The binder covers a largely helical surface near the C-terminal end of its target, an ankyrin repeat-containing protein from Fabales. Hydrophobic and charged side chains share this surface, and a 63-residue minibinder lays its second and third helices across it.

The target: MSESLTAASQAGDISQLYTSIQEDPYILERIDDIPFFETPLHIAASAGHTRFAVEIMRLKPSFGRKLNPNGFSPIHLALQNQHNRLVLRLVEIQKDLVRVQGREGLTPLHFVAQNGDTDLLDQFLSACRCDSSRGDLSTYCC

The starting design: NEELEELEKRYEEMLEEFKEYEKEDPKYEQDLSLFKAFFEIARKAGDPDLMEEILEFFKNLLQ

Predicted structure:
């Protein structure tokens, strides 16, 4: 991953994000092919850069389910660092992100439980409420 | 009070339902763990609306 894209992600700088893509149009596609990699979305989620993270999700939705070398998705990292607004914005975009299994099978829902935050839990349950006619686990968070 | 007692009874009924589902499919073990943890959060907060929301969420999961 380029130094420019890393810096943009650490700063939450959307203009620098697009400058980096303009210089290397396939950079995000190549990152997408790397397993267990710290993507721009991981960096932004750890730092709490909500608008940057939403922009990355628009460009590469697949990054939301990728695991970094430590076995964490971007939402795991955002929860770990208590960036609740970022978490909820990403869940609104793609609700199944709360079910990504990371290190030792832990999902973002397990991290919500560890935080003990009732407002976050209520917002998660509201965001995951959907009219599912099926009872399998893959649909309970929409 | 009566509302909290009713919610605790529904919690216990849900625990028994989860035990039956676990016997048939162990994938429900993780869901039971989450159910207990979420309900405890709401119980400690003294939030009956959240307790009911959790009960309904996991009840729909078991259907």
């Amino acid at each position: 991953m380029s130094e420019s894209l890393t810096a943009a992600s650490q700063a939450g700088d959307i203009s620098q994000l697009y400058t980096s893509i303009q210089e290397d149009p396939y950079i995000l596609e190549r990152i997408d092919d790397i397993p267990f990699f710290e993507t721009p979305l991981h960096i932004a989620a750890s730092a709490g850069h909500t608008r940057f993270a939403v922009e990355i999700m628009r460009l590469k939705p697949s990054f939301g389910r990728k695991l970094n070398p430590n076995g964490f998705s971007p939402i795991h990292l955002a929860l770990q660092n208590q960036h609740n607004r970022l978490v909820l914005r990403l869940v609104e975009i793609q609700k199944d992100l709360v079910r990504v299994q990371g290190r030792e099978g832990l999902t973002p829902l397990h991290f919500v439980a560890q935080n003990g935050d009732t407002d976050l839990l209520d917002q998660f349950l509201s965001a995951c409420r959907c009219d599912s006619s099926r009872g399998d686990l893959s649909t309970y968070c929409c | 009070n009566e509302e909290l007692e009713e919610l605790e009874k529904r919690y216990e009924e849900m625990l028994e339902e989860f035990k039956e589902y676990e016997k048939e499919d162990p994938k429900y073990e993780q869901d039971l763990s989450l159910f207990k943890a979420f309900f405890e959060i709401a119980r400690k907060a003294g939030d009956p609306d959240l307790m009911e929301e959790i009960l309904e969420f996991f009840k729909n999961l078991l259907q």

Nothing here is measured in a lab: structures and effects alike are computed. Every change is made in the binder, and residues numbered 99 or higher belong to the target.

## Asp31 and Leu34

What do D31E and L34I do together? In the binder's second helix, Asp31 has no steady partner, while Leu34 rests against the target's Leu109 and His110.

Predicted binding is far stronger, making this the best design so far. Glu31 forms a salt bridge with Arg99, and Ile34 keeps leucine's partners. Elsewhere, Phe38 gains Val112, Phe57 gains Leu109 and Glu53 hydrogen-bonds to Tyr140, while Leu50 loses Thr118. Glutamate's longer reach and snugger packing may both help, but neither change can take sole credit.

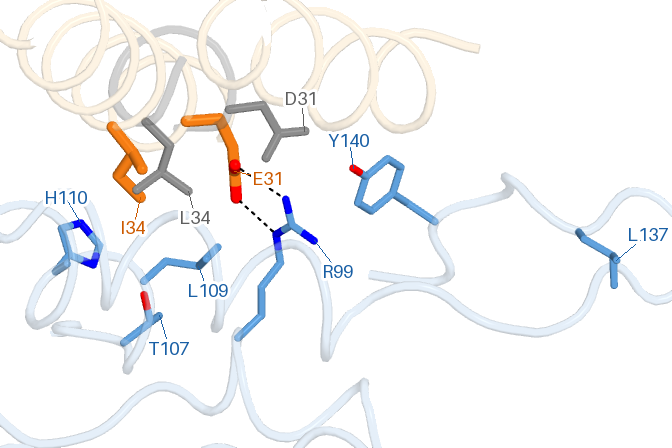
D31E and L34I near Arg99, Leu109 and His110, with old side chains in gray, new ones in orange and target residues in blue. In every panel, a dashed line is a polar contact in that particular model; the text goes by what most predictions agree on, which may be fewer bonds.

## Ile34 and Ala45

How does I34V fare alongside A45I? Ile34 touches the target's Leu109 and His110, and Ala45, farther along the helix, touches Thr118.

The predicted effect is strongly negative, and the binder has no reliable placement. Valine may leave a gap, or isoleucine may crowd Thr118.

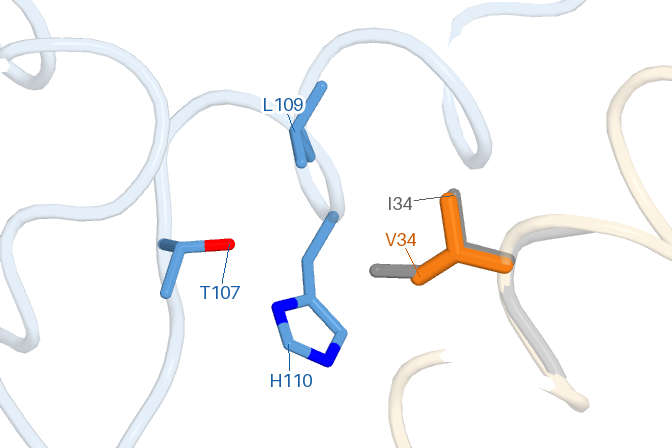
I34V, laid onto the earlier design's pose, with Thr107, Leu109 and His110.

## Ala45 and Phe58

What about A45Q with F58Y? Ala45 sits against the target's Thr118, and Phe58, in the third helix, only grazes Arg99.

Predicted binding is much weaker, with no dependable model of the complex. Position 45 may lack room for a larger side chain, though tyrosine's added hydroxyl could also be responsible.

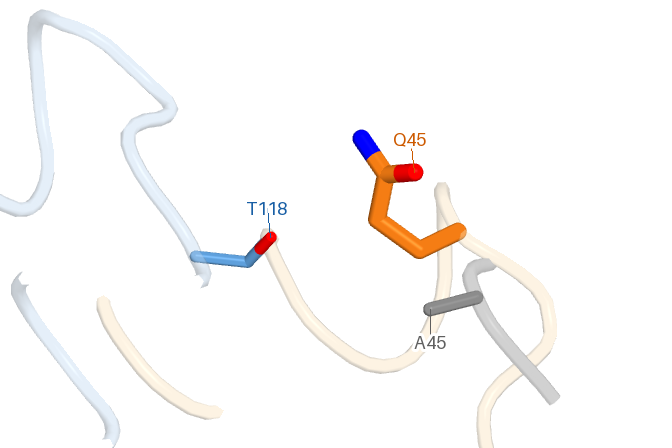
A45Q beside the target's Thr118.

## Arginine at 57

What happens with F57R? The binder's Phe57 nestles among the target's Leu109, Leu125, Cys128, Tyr140 and Cys142.

The predicted effect is sharply negative, leaving the binder's position uncertain. A flexible, charged side chain is probably a poor substitute for a flat ring in this mostly nonpolar pocket.

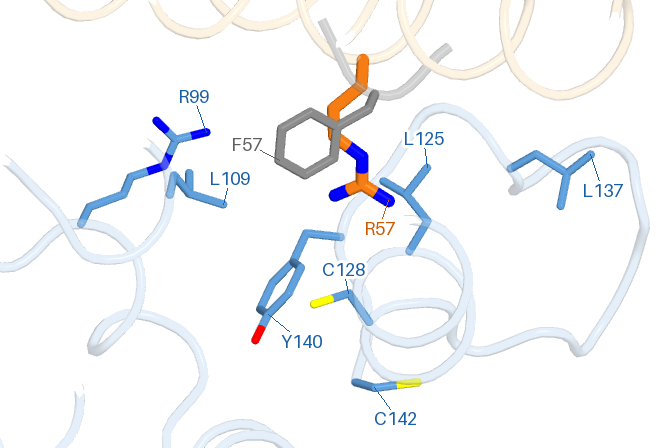
F57R among Arg99, Leu109, Leu125, Cys128 and Tyr140.

## Valine at 38

How does the interface respond to F38V? Phe38, in the second helix, covers the target's Leu109, Val112, Ala113 and Leu121.

Predicted binding becomes far weaker. Val38 keeps only Leu121, and Phe57 loses Leu109. New contacts appear elsewhere, including a hydrogen bond from Ser33 to His110, but they apparently cannot replace the hydrophobic coverage of the ring.

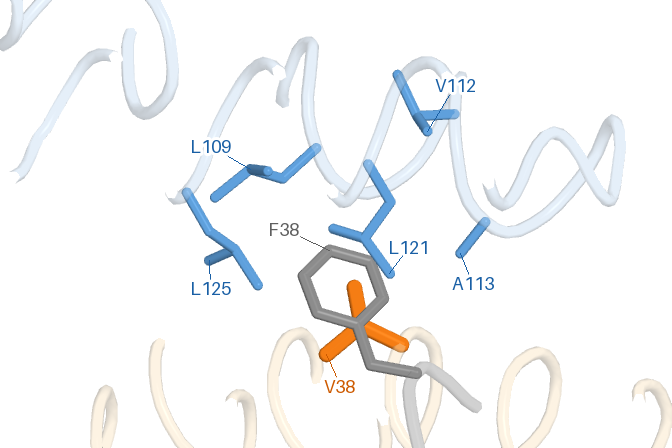
F38V facing Leu109, Val112, Ala113 and Leu121.

## Glu31 and Phe58

What follows from pairing E31D with F58R? Glu31 holds the salt bridge to the target's Arg99, which Phe58 lightly brushes.

This candidate has a large negative predicted effect and no trustworthy binding arrangement. Aspartate may fall short of Arg99, while the new arginine could repel it or disturb the binder's own packing.

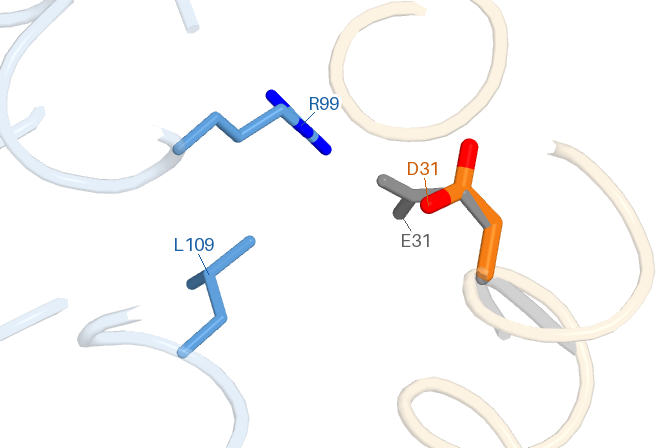
E31D, overlaid on the earlier design's pose, with Arg99 and Leu109.

## Methionine at 57

What does F57M do? It swaps the ring lying against the target's Leu109, Leu125 and Cys128 for a flexible nonpolar chain.

Predicted binding is far weaker, and the complex cannot be modelled with confidence. Hydrophobicity alone seems insufficient here, suggesting that shape matters too.

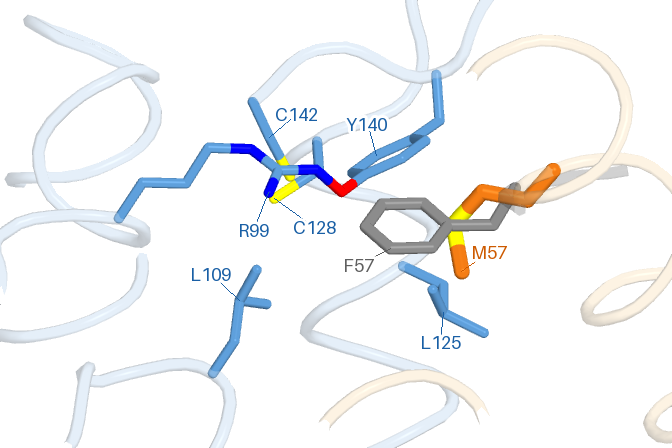
F57M surrounded by Leu109, Leu125, Cys128, Tyr140 and Cys142.

## Leucine at 41

Does I41L make a difference? Ile41, in the second helix, meets the target's Gly116, Thr118 and Leu121.

The predicted effect is strongly negative. Leu41 retains Gly116 and Thr118 but loses Leu121, and Phe57 slips off Leu109. The isomers are equal in size, so isoleucine's branch near the backbone probably puts its bulk where this surface needs it.

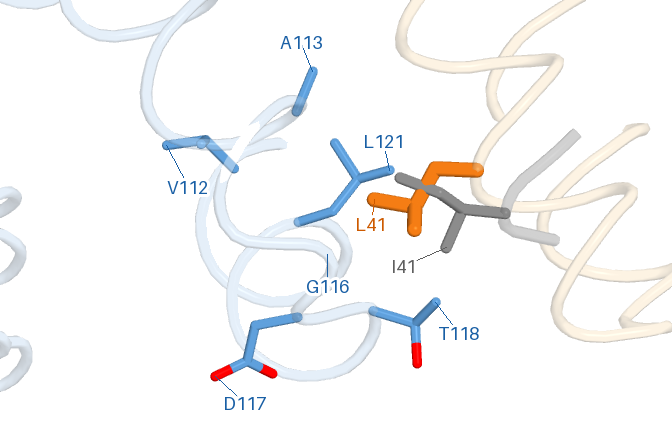
I41L next to Gly116, Thr118 and Leu121.

## Leucine at 38

How does F38L compare? The original ring spans the target's Leu109, Val112, Ala113 and Leu121.

Predicted binding turns out much weaker. Leu38 reaches Ala113 and Leu121 but misses Leu109 and Val112, and Ile41 loses Leu121. Although Leu50 gains Thr118 and Phe57 gains Arg99, leucine, like valine, seems too small for the patch.

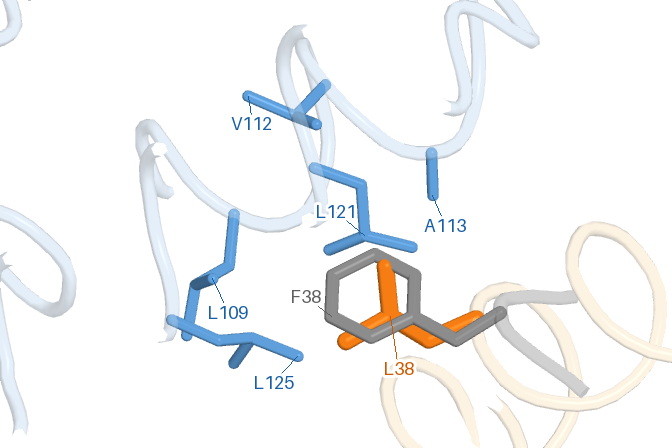
F38L opposite Leu109, Val112, Ala113 and Leu121.

## Valine at 57

What comes of F57V? Phe57 extends from the third helix to the target's Leu109, Leu125, Cys128, Tyr140 and Cys142.

The predicted effect is heavily negative, with no clear placement for the binder. Short, branched valine presumably leaves much of the pocket empty.

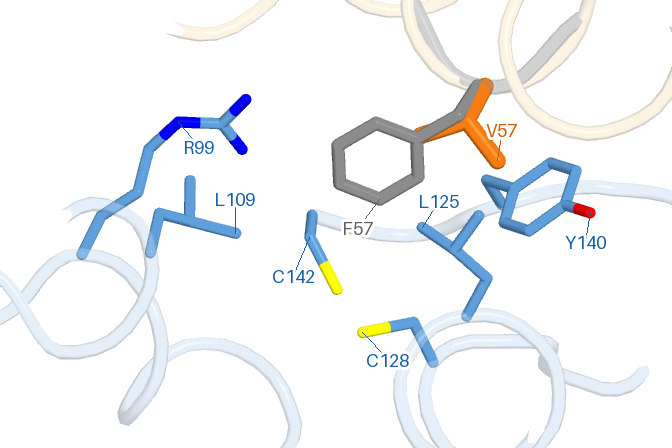
F57V, placed on the earlier design's pose, with Leu109, Leu125, Cys128 and Tyr140.

## Glu56 and Phe57

What if E56A accompanies F57Y? Glu56 hardly contacts the target's Tyr140, while Phe57 occupies the pocket beside Leu125 and Cys128.

Predicted binding is far weaker, and no convincing complex emerges. Burying tyrosine's hydroxyl may be costly, but the loss of Glu56 cannot be ruled out as a cause.

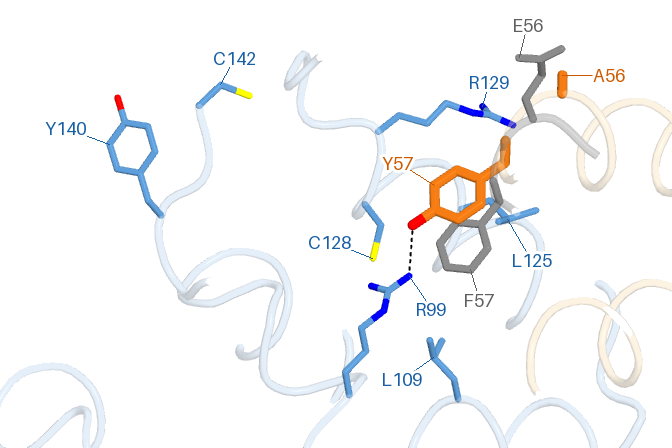
E56A and F57Y near Leu125, Cys128, Arg129 and Tyr140.

## Methionine at 53

What is the effect of E53M? Glu53, in the third helix, touches the target's Leu125, forms a salt bridge with Arg129 and hydrogen-bonds to Tyr140. It also lies near the similarly charged Asp122.

The predicted effect is positive, and this candidate becomes the best design so far. Met53 keeps only Leu125. Phe57 gains Arg99, and the binder's Asp47 now sits near Asp122. Removing the repulsion at position 53 and giving Leu125 a nonpolar neighbor probably outweighs the lost polar bonds.

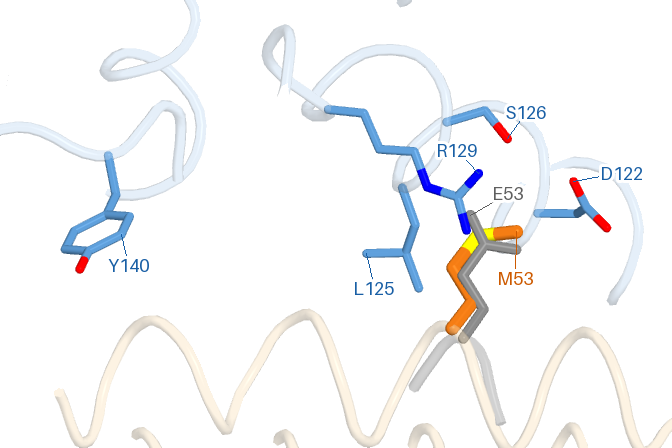
E53M with Asp122, Leu125, Arg129 and Tyr140.

## Histidine at 61

Where does L61H lead? Leu61, near the binder's C-terminus, makes only marginal contact with the target's Arg99.

Predicted binding is weaker. His61 leans against Arg99 and hydrogen-bonds to both it and the backbone of Cys142, and Gln30 bonds to the backbone of Gly105. However, Glu31 no longer nestles against Arg99, so histidine may be disturbing a better arrangement.

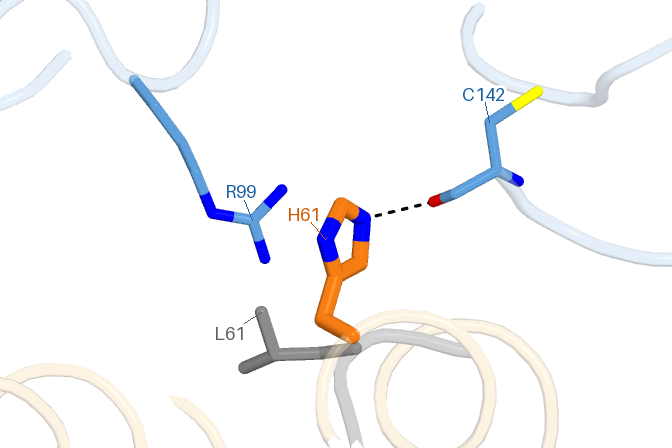
L61H beside Arg99 and Cys142.

## Tryptophan at 57

How does F57W play out? In the best design so far, Phe57 contacts the target's Arg99, Leu109, Leu125, Cys128 and Cys142.

The predicted effect is very negative. Trp57 touches Leu125 and Tyr140 and hydrogen-bonds to the backbone of Cys142, but loses Arg99, Leu109 and Cys128. Glu31 also loses its packing against Arg99. The larger ring system probably cannot sit where phenylalanine does.

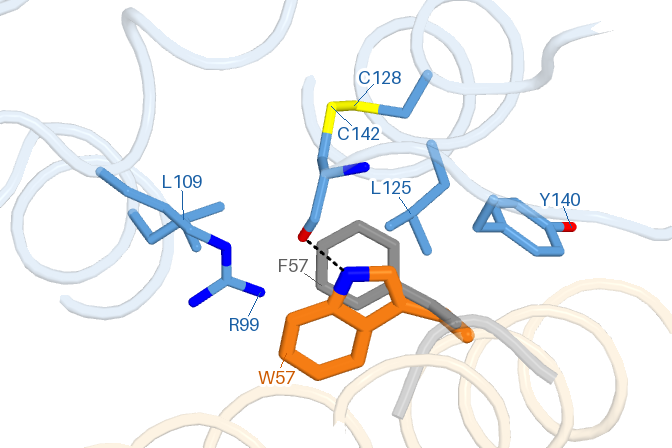
F57W amid Arg99, Leu109, Leu125, Tyr140 and Cys142.

## Ile34 and Met53

What do I34Q and M53H bring? Ile34 lies against the target's Leu109 and His110, and Met53 against Leu125.

Together they make predicted binding far weaker and leave the binder's placement unresolved. Each puts a polar group beside a target leucine, so either could be the cause.

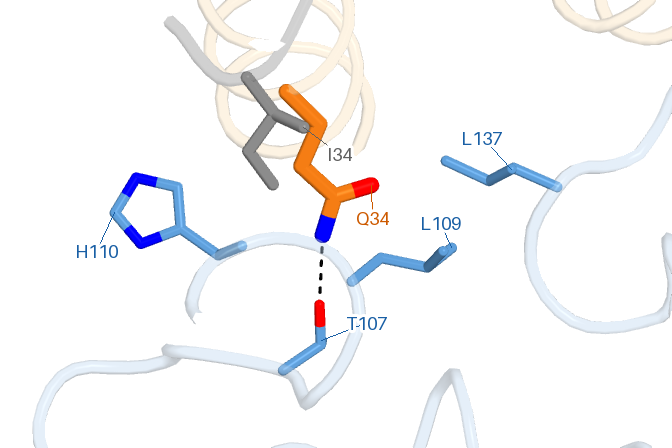
I34Q near Thr107, Leu109 and His110.

## Glutamate at 30

Does Q30E alter anything? Gln30, in the second helix, rests on the target's His110.

Predicted binding is essentially unchanged, and Gln30 stays. Glu30 trades that packing for a hydrogen bond to the same histidine, apparently an even exchange.

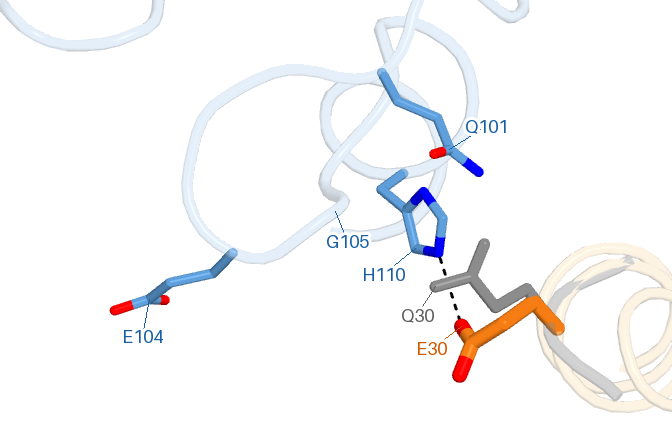
Q30E with Gln101, Glu104, Gly105 and His110.

## Ile34 and Leu61

How do I34Y and L61E perform as a pair? Ile34 contacts the target's Leu109 and His110, while Leu61 skims Arg99.

The predicted effect is large and negative. Yet Tyr34 keeps both partners and hydrogen-bonds to Thr107, and Glu61 forms a salt bridge with Arg99. Gln30 shifts from His110 to the backbone of Gly105. These contacts do not explain the decline.

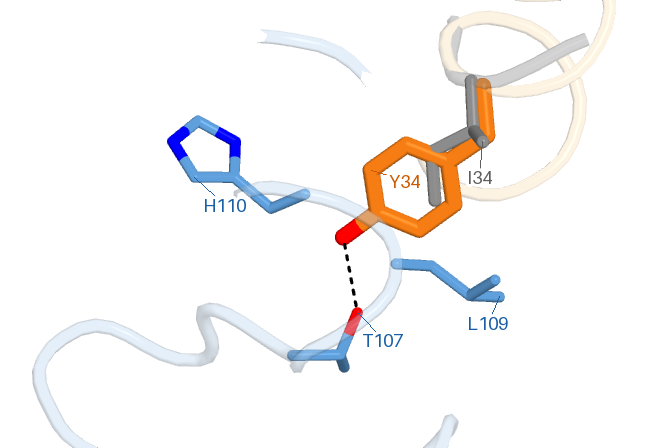
I34Y against Thr107, Leu109 and His110.

## Threonine at 38

What results from F38T? Phe38 shields the target's Leu109, Val112, Ala113 and Leu121.

Predicted binding ends up far weaker. Thr38 touches only Leu121, and new hydrogen bonds from Gln30 and Ser33 do not compensate. As with valine and leucine, the likely problem is a hydrophobic patch left partly uncovered.

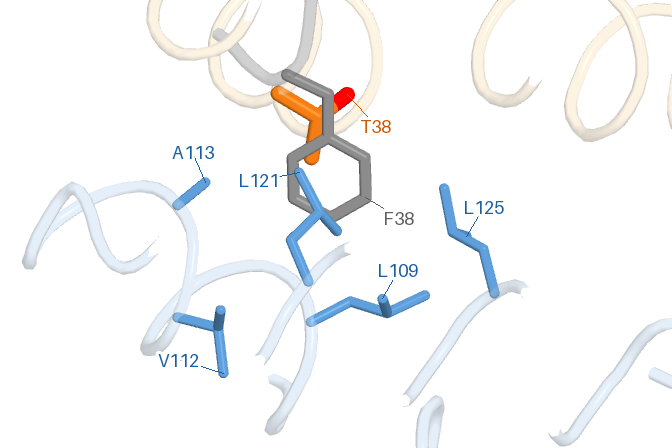
F38T across from Leu109, Val112, Ala113 and Leu121.

## Glutamate at 57

What happens under F57E? Phe57 lies between the target's Arg99 and the nonpolar Leu109, Leu125, Cys128 and Cys142.

The predicted effect is severely negative, with no credible placement of the binder. Even with Arg99 nearby, a carboxylate probably cannot make up for the ring's close fit.

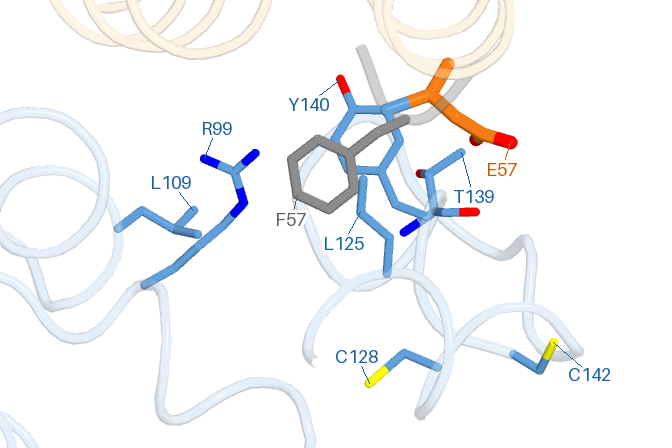
F57E among Arg99, Leu109, Leu125, Cys128 and Cys142.

## What this target wants

The best design overall carries D31E, L34I and E53M. Its interface is modelled with confidence, and its predicted binding is far stronger than the starting design's.

Its sequence: NEELEELEKRYEEMLEEFKEYEKEDPKYEQELSIFKAFFEIARKAGDPDLMEMILEFFKNLLQ

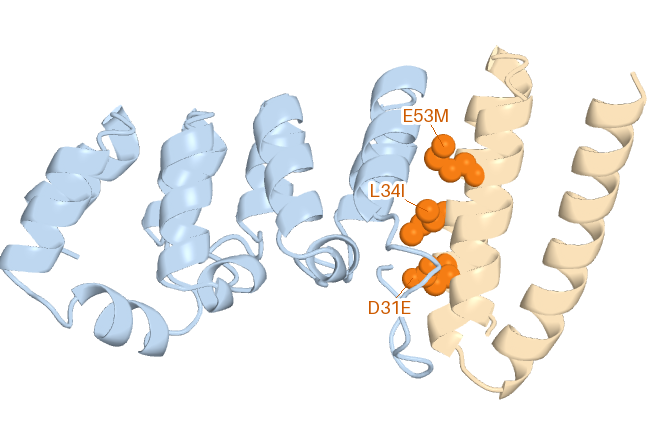
The whole final complex, with the target in pale blue, the binder in pale orange and side chains that differ from the start as orange spheres.

The predictions favor a closely fitted hydrophobic center. The binder's Phe38 covers the target's Leu109, Val112, Ala113 and Leu121, where smaller side chains fare badly. Phe57 fills the pocket by Leu109, Leu125 and Cys128, and no replacement tried, whether smaller, larger or charged, comes close. Position 41 prefers isoleucine to leucine against Leu121.

Around that center, the predictions favor methionine over glutamate at 53, beside the target's Leu125 and Asp122. They also favor Glu31 facing Arg99 together with Ile34 against Leu109 and His110, though these gains are only seen as a pair. Position 30 accepts glutamine or glutamate.

The predictions argue against shrinking either central phenylalanine, or choosing a polar residue simply because it adds a hydrogen bond or salt bridge, as at position 61. Enlarging Ala45 or replacing Phe58 also looks risky, although those changes are never tested alone.